A glycine in a short loop between helices sat near the middle of this site, with no side chain to cover its backbone. The target was a DUF2384 domain-containing protein from the Terrabacteria group, possibly a single domain of it, and the binder was an antibody Fv.

Target sequence: MPGTTTLSEHIRSLMIAFGISPHELAQVLQTSDRTVLRWLADDTYPQHETRKMLDELDALVHRLHTSFDPPEAAEAWLRSESGYFGGLRPMDALLRGRVDAVNSALEALDSVVFV

Starting design: VH: EVQLVQSGAEVKKPGASVKVSCKASGYTFTEYMIYWVRQAPGQGLEWIGEIYPGEAEANFNEKFKSRATLTVDTSTSTAYLELSSLRSEDTAVYYCARYEHQAYWGQGTLVTVSS VL: DIQMTQSPSSLSASVGDRVTITCKASQNINIVLAWFQQKPGKAPKGLIRSANLLYSGVPSRFSGSGSGTDFTLTISSLQPEDFATYYCQQLYRLPFTFGQGTKVEIK

Backbone model:
């Protein structure tokens, strides 16, 4: 079989990259645990909106990889309380389906000149 | 504190079945995948399968699919692996594990299959 | 099945040495690779997820790198507690196969 990434492979890649469970991924994607499990079984094909969200999460993984050095800093940033998020974590915004807010926070961070 | 506590060692004859338990505590049992892994004496690690307790959905290594059953009891936060038609090569330490953001492993259960 | 091949199978090293272990996948697994440490008679311990992200509590002398098919675990300055067997595992495609292990022994 060619090396084409299946939906289940894509979903597992995201769960591993963010260190999250199927339940947490369901929160990020604004869907149910059962729907995520169907995707993990390659049982159903996602709607266009879901594929778009998956692409946005892929872009976020890449963005985190390029915005932080060492890689552990991205993980720490995601899981640390932030003034930008009113004392919540970037991960909390992600779990509420707010990938856009996490991207905005990264944009603000990248715009600041550091000494 | 997250803990996975497994049942005690078992001695079985060829052709029998064994059921290993894995009691979880310190987290929401239904929200995280449980992996099952075994290790024959002096050998490496071998992935058996996984179960999502919230939906009782399991996936297996095809090698074990005809003989392995994964179940959960959510009222006791306990996962079970049952392996039937035991052979001597099934002698191994059997582990349950959970590893998303953090990694947690049970202490292992030795299953010995001998005549 | 995706085959995971570790090298070397074993190595001898002294405290303070830099140790490098490799893991090669038979096909592209992106970054969906974990590393585990196992001491005799004990359950495995998670070291790294996503090829390069340390699990909490893992010392900074451990690091991981790679993507696609070629992955590396590095211990920058080996400590007495690091003598163990190390396994990689791909979590990309069922079944989630492990490498055969690399035993790190005291020289």
């Amino acid at each position: 079989m060619p090396g084409t990434t299946t939906l289940s492979e894509h979903i597992r890649s995201l769960m591993i990259a963010f260190g999250i469970s199927p339940h947490e991924l369901a929160q990020v994607l604004q869907t149910s645990d059962r729907t995520v499990l169907r995707w993990l079984a390659d049982d159903t094909y996602p709607q266009h909106e879901t594929r778009k969200m998956l692409d946005e999460l892929d872009a976020l993984v890449h963005r985190l990889h390029t915005s932080f050095d060492p890689p552990e800093a991205a993980e720490a940033w995601l899981r640390s309380e932030s003034g930008y998020f009113g004392g919540l974590r970037p991960m909390d915004a992600l779990l509420r389906g707010r990938v856009d807010a996490v991207n905005s926070a990264l944009e603000a961070l990248d715009s600041v000149v550091f000494v | 504190e997250v803990q996975l506590v497994q049942s005690g060692a078992e001695v079985k004859k060829p052709g029998a079945s064994v059921k290993v338990s894995c009691k979880a505590s310190g987290y929401t049992f239904t929200e995280y995948m449980i992996y099952w892994v075994r290790q024959a004496p002096g050998q490496g690690l071998e992935w058996i399968g996984e179960i999502y307790p919230g939906e009782a959905e399991a996936n297996f290594n095809e090698k074990f699919k005809s003989r392995a059953t994964l179940t959960v009891d959510t009222s006791t936060s306990t996962a079970y692996l049952e392996l039937s038609s035991l052979r001597s090569e099934d002698t191994a330490v059997y582990y349950c594990a959970r590893y998303e953001h953090q990694a947690y492993w049970g202490q292992g259960t030795l299953v010995t299959v001998s005549s | 099945d995706i085959q995971m091949t570790q090298s070397p199978s074993s190595l001898s090293a002294s405290v303070g040495d830099r140790v490098t272990i490799t893991c090669k996948a038979s096909q592209n697994i992106n970054i969906v690779l974990a590393w585990f440490q196992q001491k005799p008679g004990k359950a495995p311990k998670g070291l790294i997820r996503s090829a390069n992200l340390l699990y909490s509590g893992v010392p900074s002398r451990f690091s991981g790198s790679g993507s696609g098919t070629d992955f590396t675990l590095t211990i920058s300055s080996l400590q007495p507690e690091d003598f163990a067997t190390y396994y990689c595992q791909q979590l990309y495609r069922l079944p989630f196969t492990f490498g055969q292990g690399t035993k790190v022994e005291i020289k």

All structures and outcomes here are model predictions, and experiments might show something different. Binder residues carry H: or L: for the heavy or light chain and are numbered sequentially along each chain. Residues without a prefix, such as that glycine, G19, belong to the target.

In silico, the H:Y32D variant's affinity fell far below that of the starting design. The tyrosine in CDR-H1 had rested against S21, and with aspartate the complex could not be modelled with confidence. Losing the ring and adding a negative charge near E24 may both have contributed.

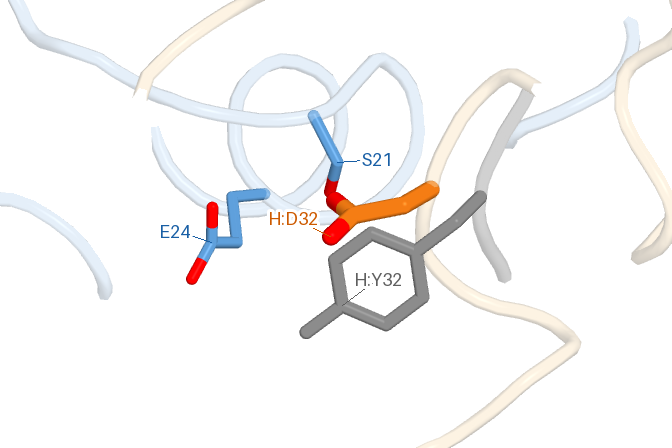
H:Y32D near S21 and E24, with the old side chain in gray, the new one in orange and target residues in blue. Only one of the repeated predictions is pictured each time, with dashes for its possible hydrogen bonds; the text goes by what most predictions agree on, which may be fewer bonds.

Following H:E31H, predicted binding was enhanced, and this became the best design so far. Glutamate and histidine at this CDR-H1 position both lay against H23 and hydrogen-bonded to S21 through their own backbone. The unchanged contacts did not explain the gain, though a ring may suit H23 better than a carboxylate does.

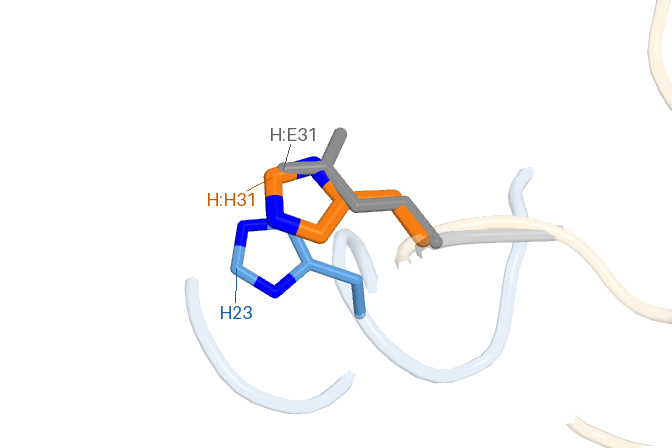
H:E31H beside H23.

Swapped into the best design so far, L:R49K severely impaired modelled binding. This framework arginine had formed a salt bridge with E75 and a hydrogen bond to the backbone of I16, despite lying near the like charge of R79. Lysine kept only the salt bridge. Positive charge alone was apparently insufficient, probably because the broad guanidinium group can serve both partners at once.

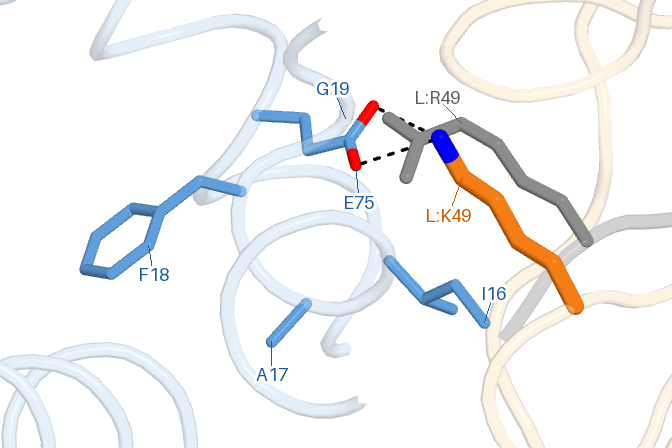
L:R49K with I16, A17, G19 and E75.

When L:Y92R was introduced, predicted binding was essentially unchanged, and the edit was not kept. The CDR-L3 tyrosine had touched E9 and hydrogen-bonded to both T5 and E9. Arginine still bonded to T5 and met E9 with a salt bridge, so one polar arrangement seemed about as good as the other.

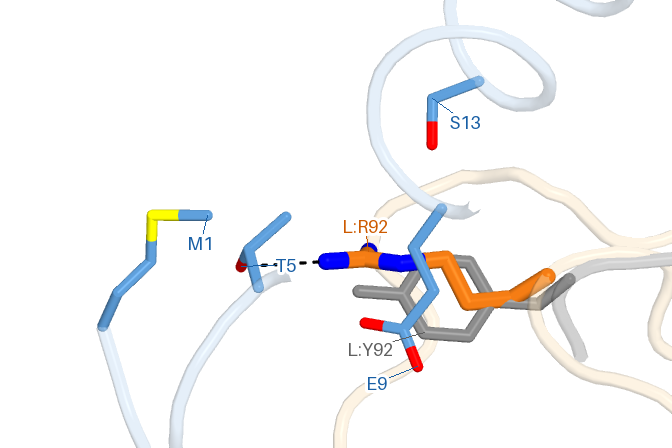
L:Y92R among M1, T5, E9 and S13.

In the predictions, L:L94Q appeared to be neutral, so the leucine stayed. Both side chains only grazed R12 from CDR-L3. With so little contact, a change in polarity probably had little to act on.

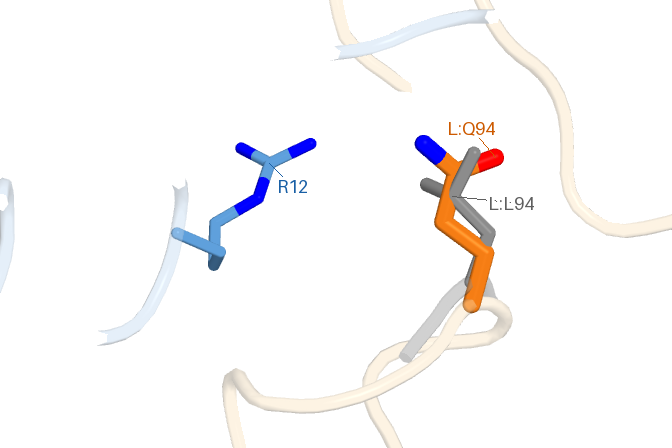
L:L94Q next to R12.

Versus the best design so far, H:E100L was predicted to bind far worse. The CDR-H3 glutamate had lain against I20 and S21, whereas leucine reached only S21. The backbone hydrogen bond between H:H101 and G19 also disappeared, as did the bond from L:Y92 to E9, although L:R93 settled closer against E9. The glutamate may have helped hold CDR-H3 in register with the target loop.

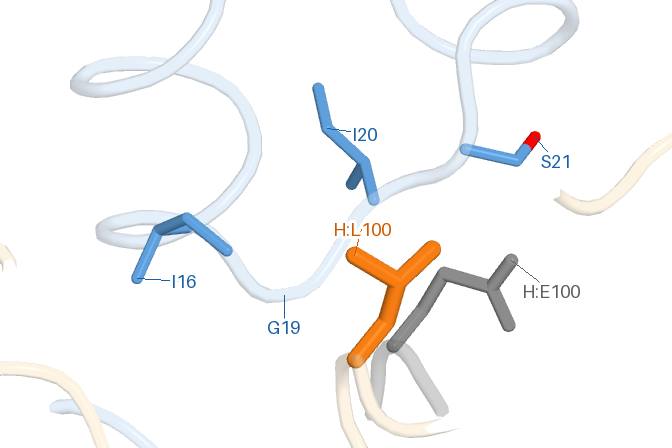
H:E100L with I16, G19, I20 and S21.

The H:H101W variant's computed affinity declined relative to the best design so far. Histidine in CDR-H3 had made a backbone-to-backbone hydrogen bond with G19, along with hydrogen bonds to E75 and R79. Tryptophan touched the same residues without those bonds, and contacts from H:E100 to S21 and from L:N52 to P71 were lost. The larger ring system may have nudged the loop out of place.

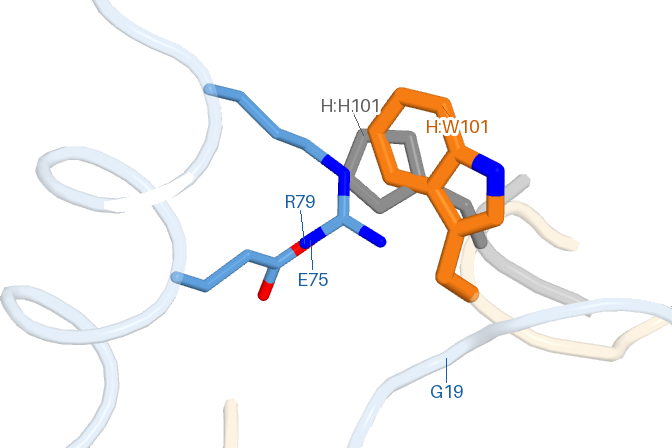
H:H101W facing G19, E75 and R79.

Following L:R93Y, predicted binding was sharply reduced. The arginine in CDR-L3 had formed a salt bridge with E9, and the tyrosine variant gave no reliable bound structure. A neutral ring cannot supply that charge pairing, which was the likely cost.

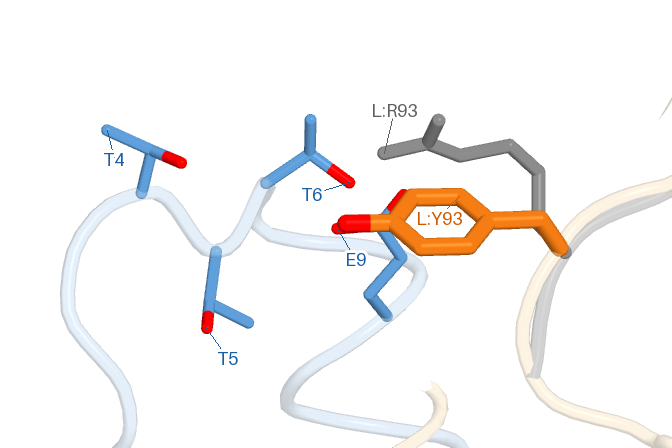
L:R93Y laid onto the earlier design's pose, near T4, T5, T6 and E9.

Placed in the best design so far, L:S50E greatly impaired computed binding. The CDR-L2 serine had hydrogen-bonded to the backbone of I16, while the glutamate variant's placement on the target was uncertain. Carbonyls at the end of a helix want hydrogen-bond donors, and a carboxylate would offer none while bringing negative charge toward E75.

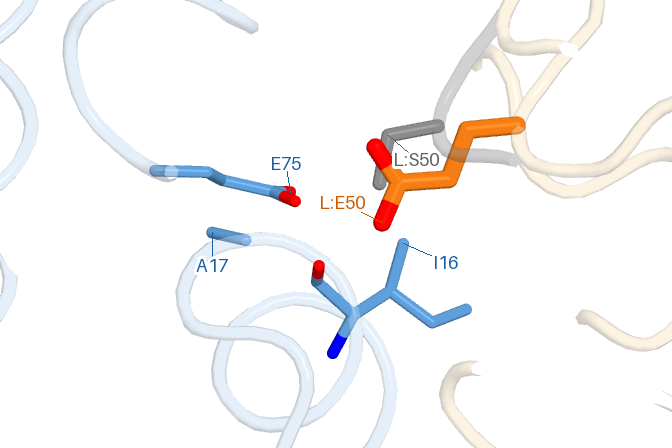
L:S50E near I16, A17 and E75.

When L:Y92F was introduced, predicted binding improved, and the edit was carried forward alongside H:E31H. Removing the hydroxyl gave up the hydrogen bonds to T5 and E9, but the ring now nestled against M1, T5 and E9, and L:N28 gained contact with P2. Since arginine had only matched tyrosine here, nonpolar contact with the target's N-terminus seemed more valuable than polar bonds.

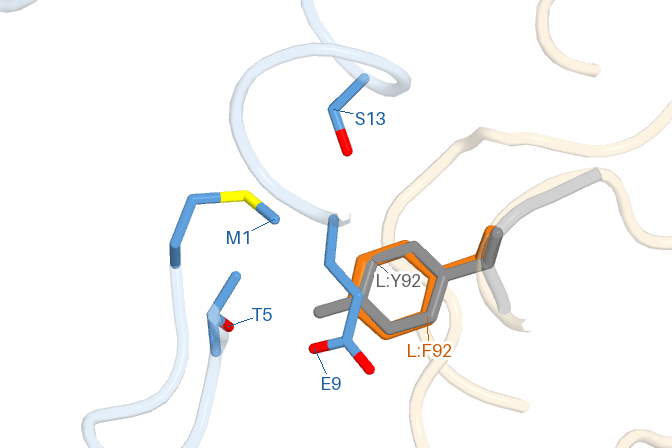
L:Y92F among M1, T5, E9 and S13.

In the model, L:L94F appeared to compromise binding. Phenylalanine pressed against R12, which leucine had only brushed, and L:N28 lost its contact with P2. Given that glutamine had been tolerated, the rigid ring may have been too bulky for this spot.

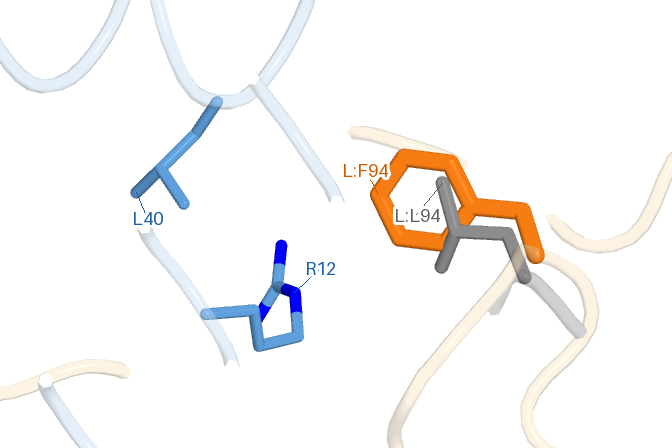
L:L94F with R12 and L40.

Versus the best design so far, L:N52Q was predicted to bind about equally well and was not adopted. The longer CDR-L2 amide lay against P71 just as asparagine had. The contact between L:N28 and P2 vanished here too, suggesting that it mattered little.

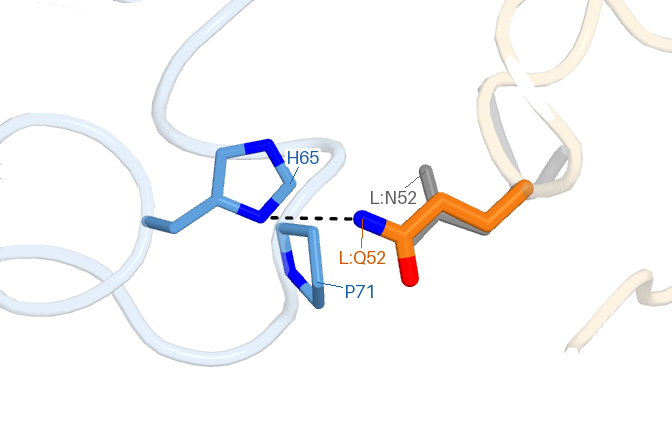
L:N52Q near H65 and P71.

In silico, the L:R49S variant's affinity dropped far below that of the best design so far. Serine made no lasting contact with the target, forfeiting arginine's bond to the I16 backbone and its salt bridge with E75. As with lysine, the result suggested that this position needed arginine's reach and hydrogen bonding as well as its charge.

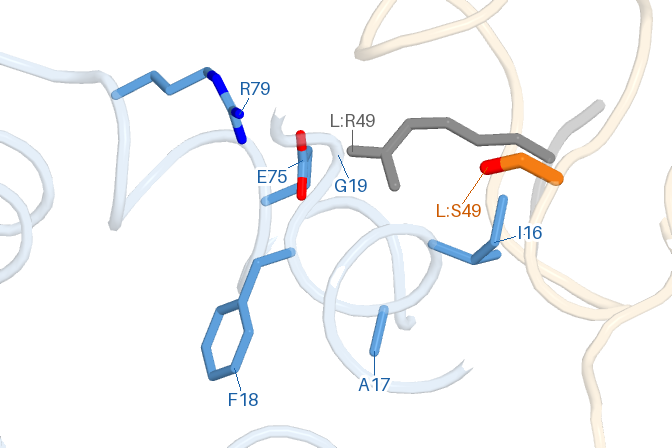
L:R49S with I16, A17, G19, E75 and R79.

Following L:S50D, modelled binding was greatly reduced. Serine's bond to the I16 backbone gave way to a complex that could not be placed reliably. Aspartate fared as poorly as the longer glutamate, pointing to the carboxylate more than to side-chain length.

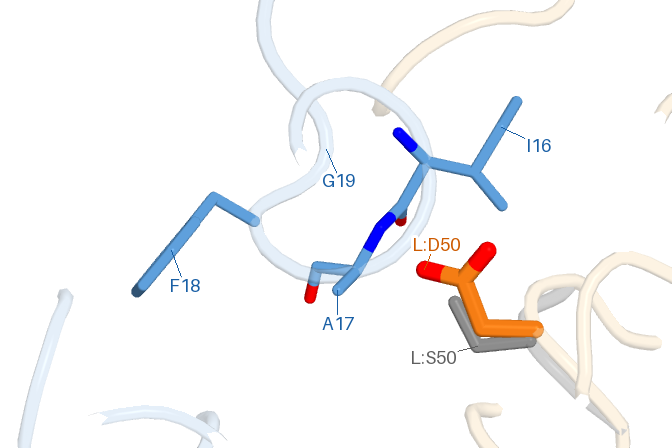
L:S50D laid onto the earlier design's pose, beside I16, A17, F18 and G19.

Swapped into the best design so far, L:F96L boosted predicted binding and joined H:E31H and L:Y92F. The CDR-L3 phenylalanine had leaned on R12, which leucine scarcely reached. However, L:L94 now lay against R12 and L:R49 against G19, while L:N28 left P2. The smaller side chain may have let its neighbours settle closer to the target.

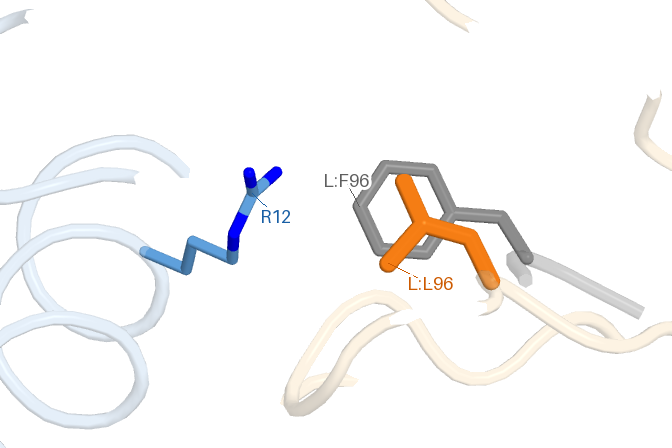
L:F96L next to R12.

With H:H101Y introduced, computed binding was left essentially unchanged, so histidine remained. Tyrosine kept the backbone bond to G19 and contact with G19 and R79, but lost the hydrogen bonds to E75 and R79, and L:L54 stopped resting against E72. Set beside tryptophan, this suggested that the backbone bond mattered more than the side-chain bonds.

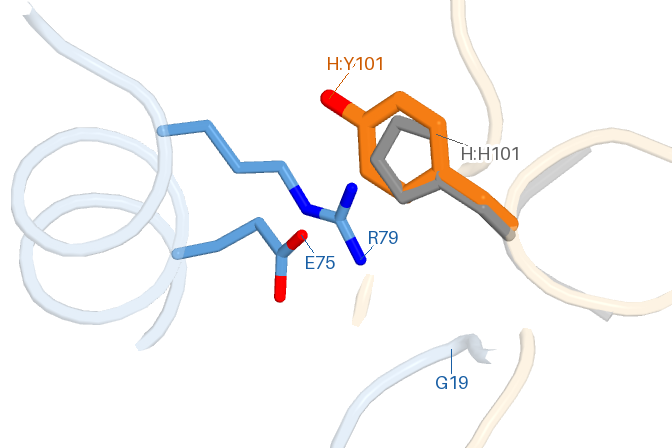
H:H101Y facing G19, E75 and R79.

In the predictions, L:N30G appeared to be neutral and was not kept. The CDR-L1 asparagine had touched M1, whereas glycine only skimmed P2, and L:R49 lost its contact with G19. Neither lost contact seemed essential on its own.

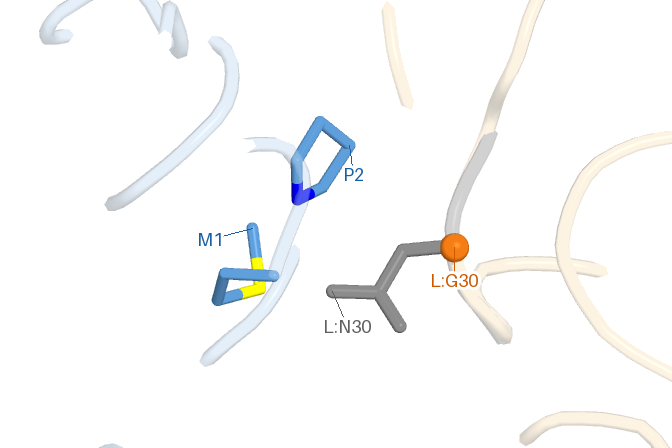
L:N30G near M1 and P2.

The best design overall carried H:E31H, L:Y92F and L:F96L. It was predicted to bind far better than the starting design, with a confidently modelled interface.

Final design: VH: EVQLVQSGAEVKKPGASVKVSCKASGYTFTHYMIYWVRQAPGQGLEWIGEIYPGEAEANFNEKFKSRATLTVDTSTSTAYLELSSLRSEDTAVYYCARYEHQAYWGQGTLVTVSS VL: DIQMTQSPSSLSASVGDRVTITCKASQNINIVLAWFQQKPGKAPKGLIRSANLLYSGVPSRFSGSGSGTDFTLTISSLQPEDFATYYCQQLFRLPLTFGQGTKVEIK

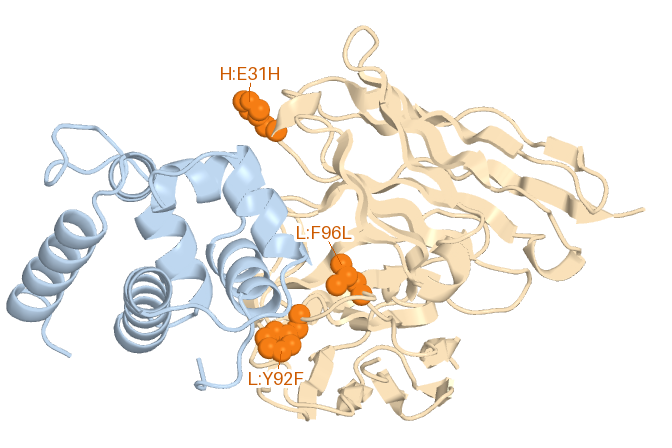
The whole final complex, with the target in pale blue, the binder in pale orange and the side chains that differ from the start as orange spheres.

The predictions favored a binder that satisfied the target's exposed backbone from I16 to G19. That meant arginine at L:49, bridging this backbone and E75, and a small donor such as serine at L:50. It also meant glutamate at H:100 and a residue at H:101 that preserved the backbone bond to G19, as histidine and tyrosine did. On the flanks, the models preferred tyrosine at H:32 against S21, histidine at H:31 against H23, arginine at L:93 for E9, and phenylalanine at L:92 against M1, T5 and E9.

Near R12, moderate size was favored, with leucine ahead of phenylalanine at both L:94 and L:96. The salt bridges from H:E50 to R12 and from H:E55 and H:E57 to R34 were never tested by an edit, nor were the contacts of H:Y52 with P22, D33 and L37. L:30 and L:52 tolerated the substitutions tried, and L:94 accepted glutamine. The predictions argued against acids at L:50, aspartate at H:32, leucine at H:100, tryptophan at H:101, and giving up the arginine at either L:49 or L:93.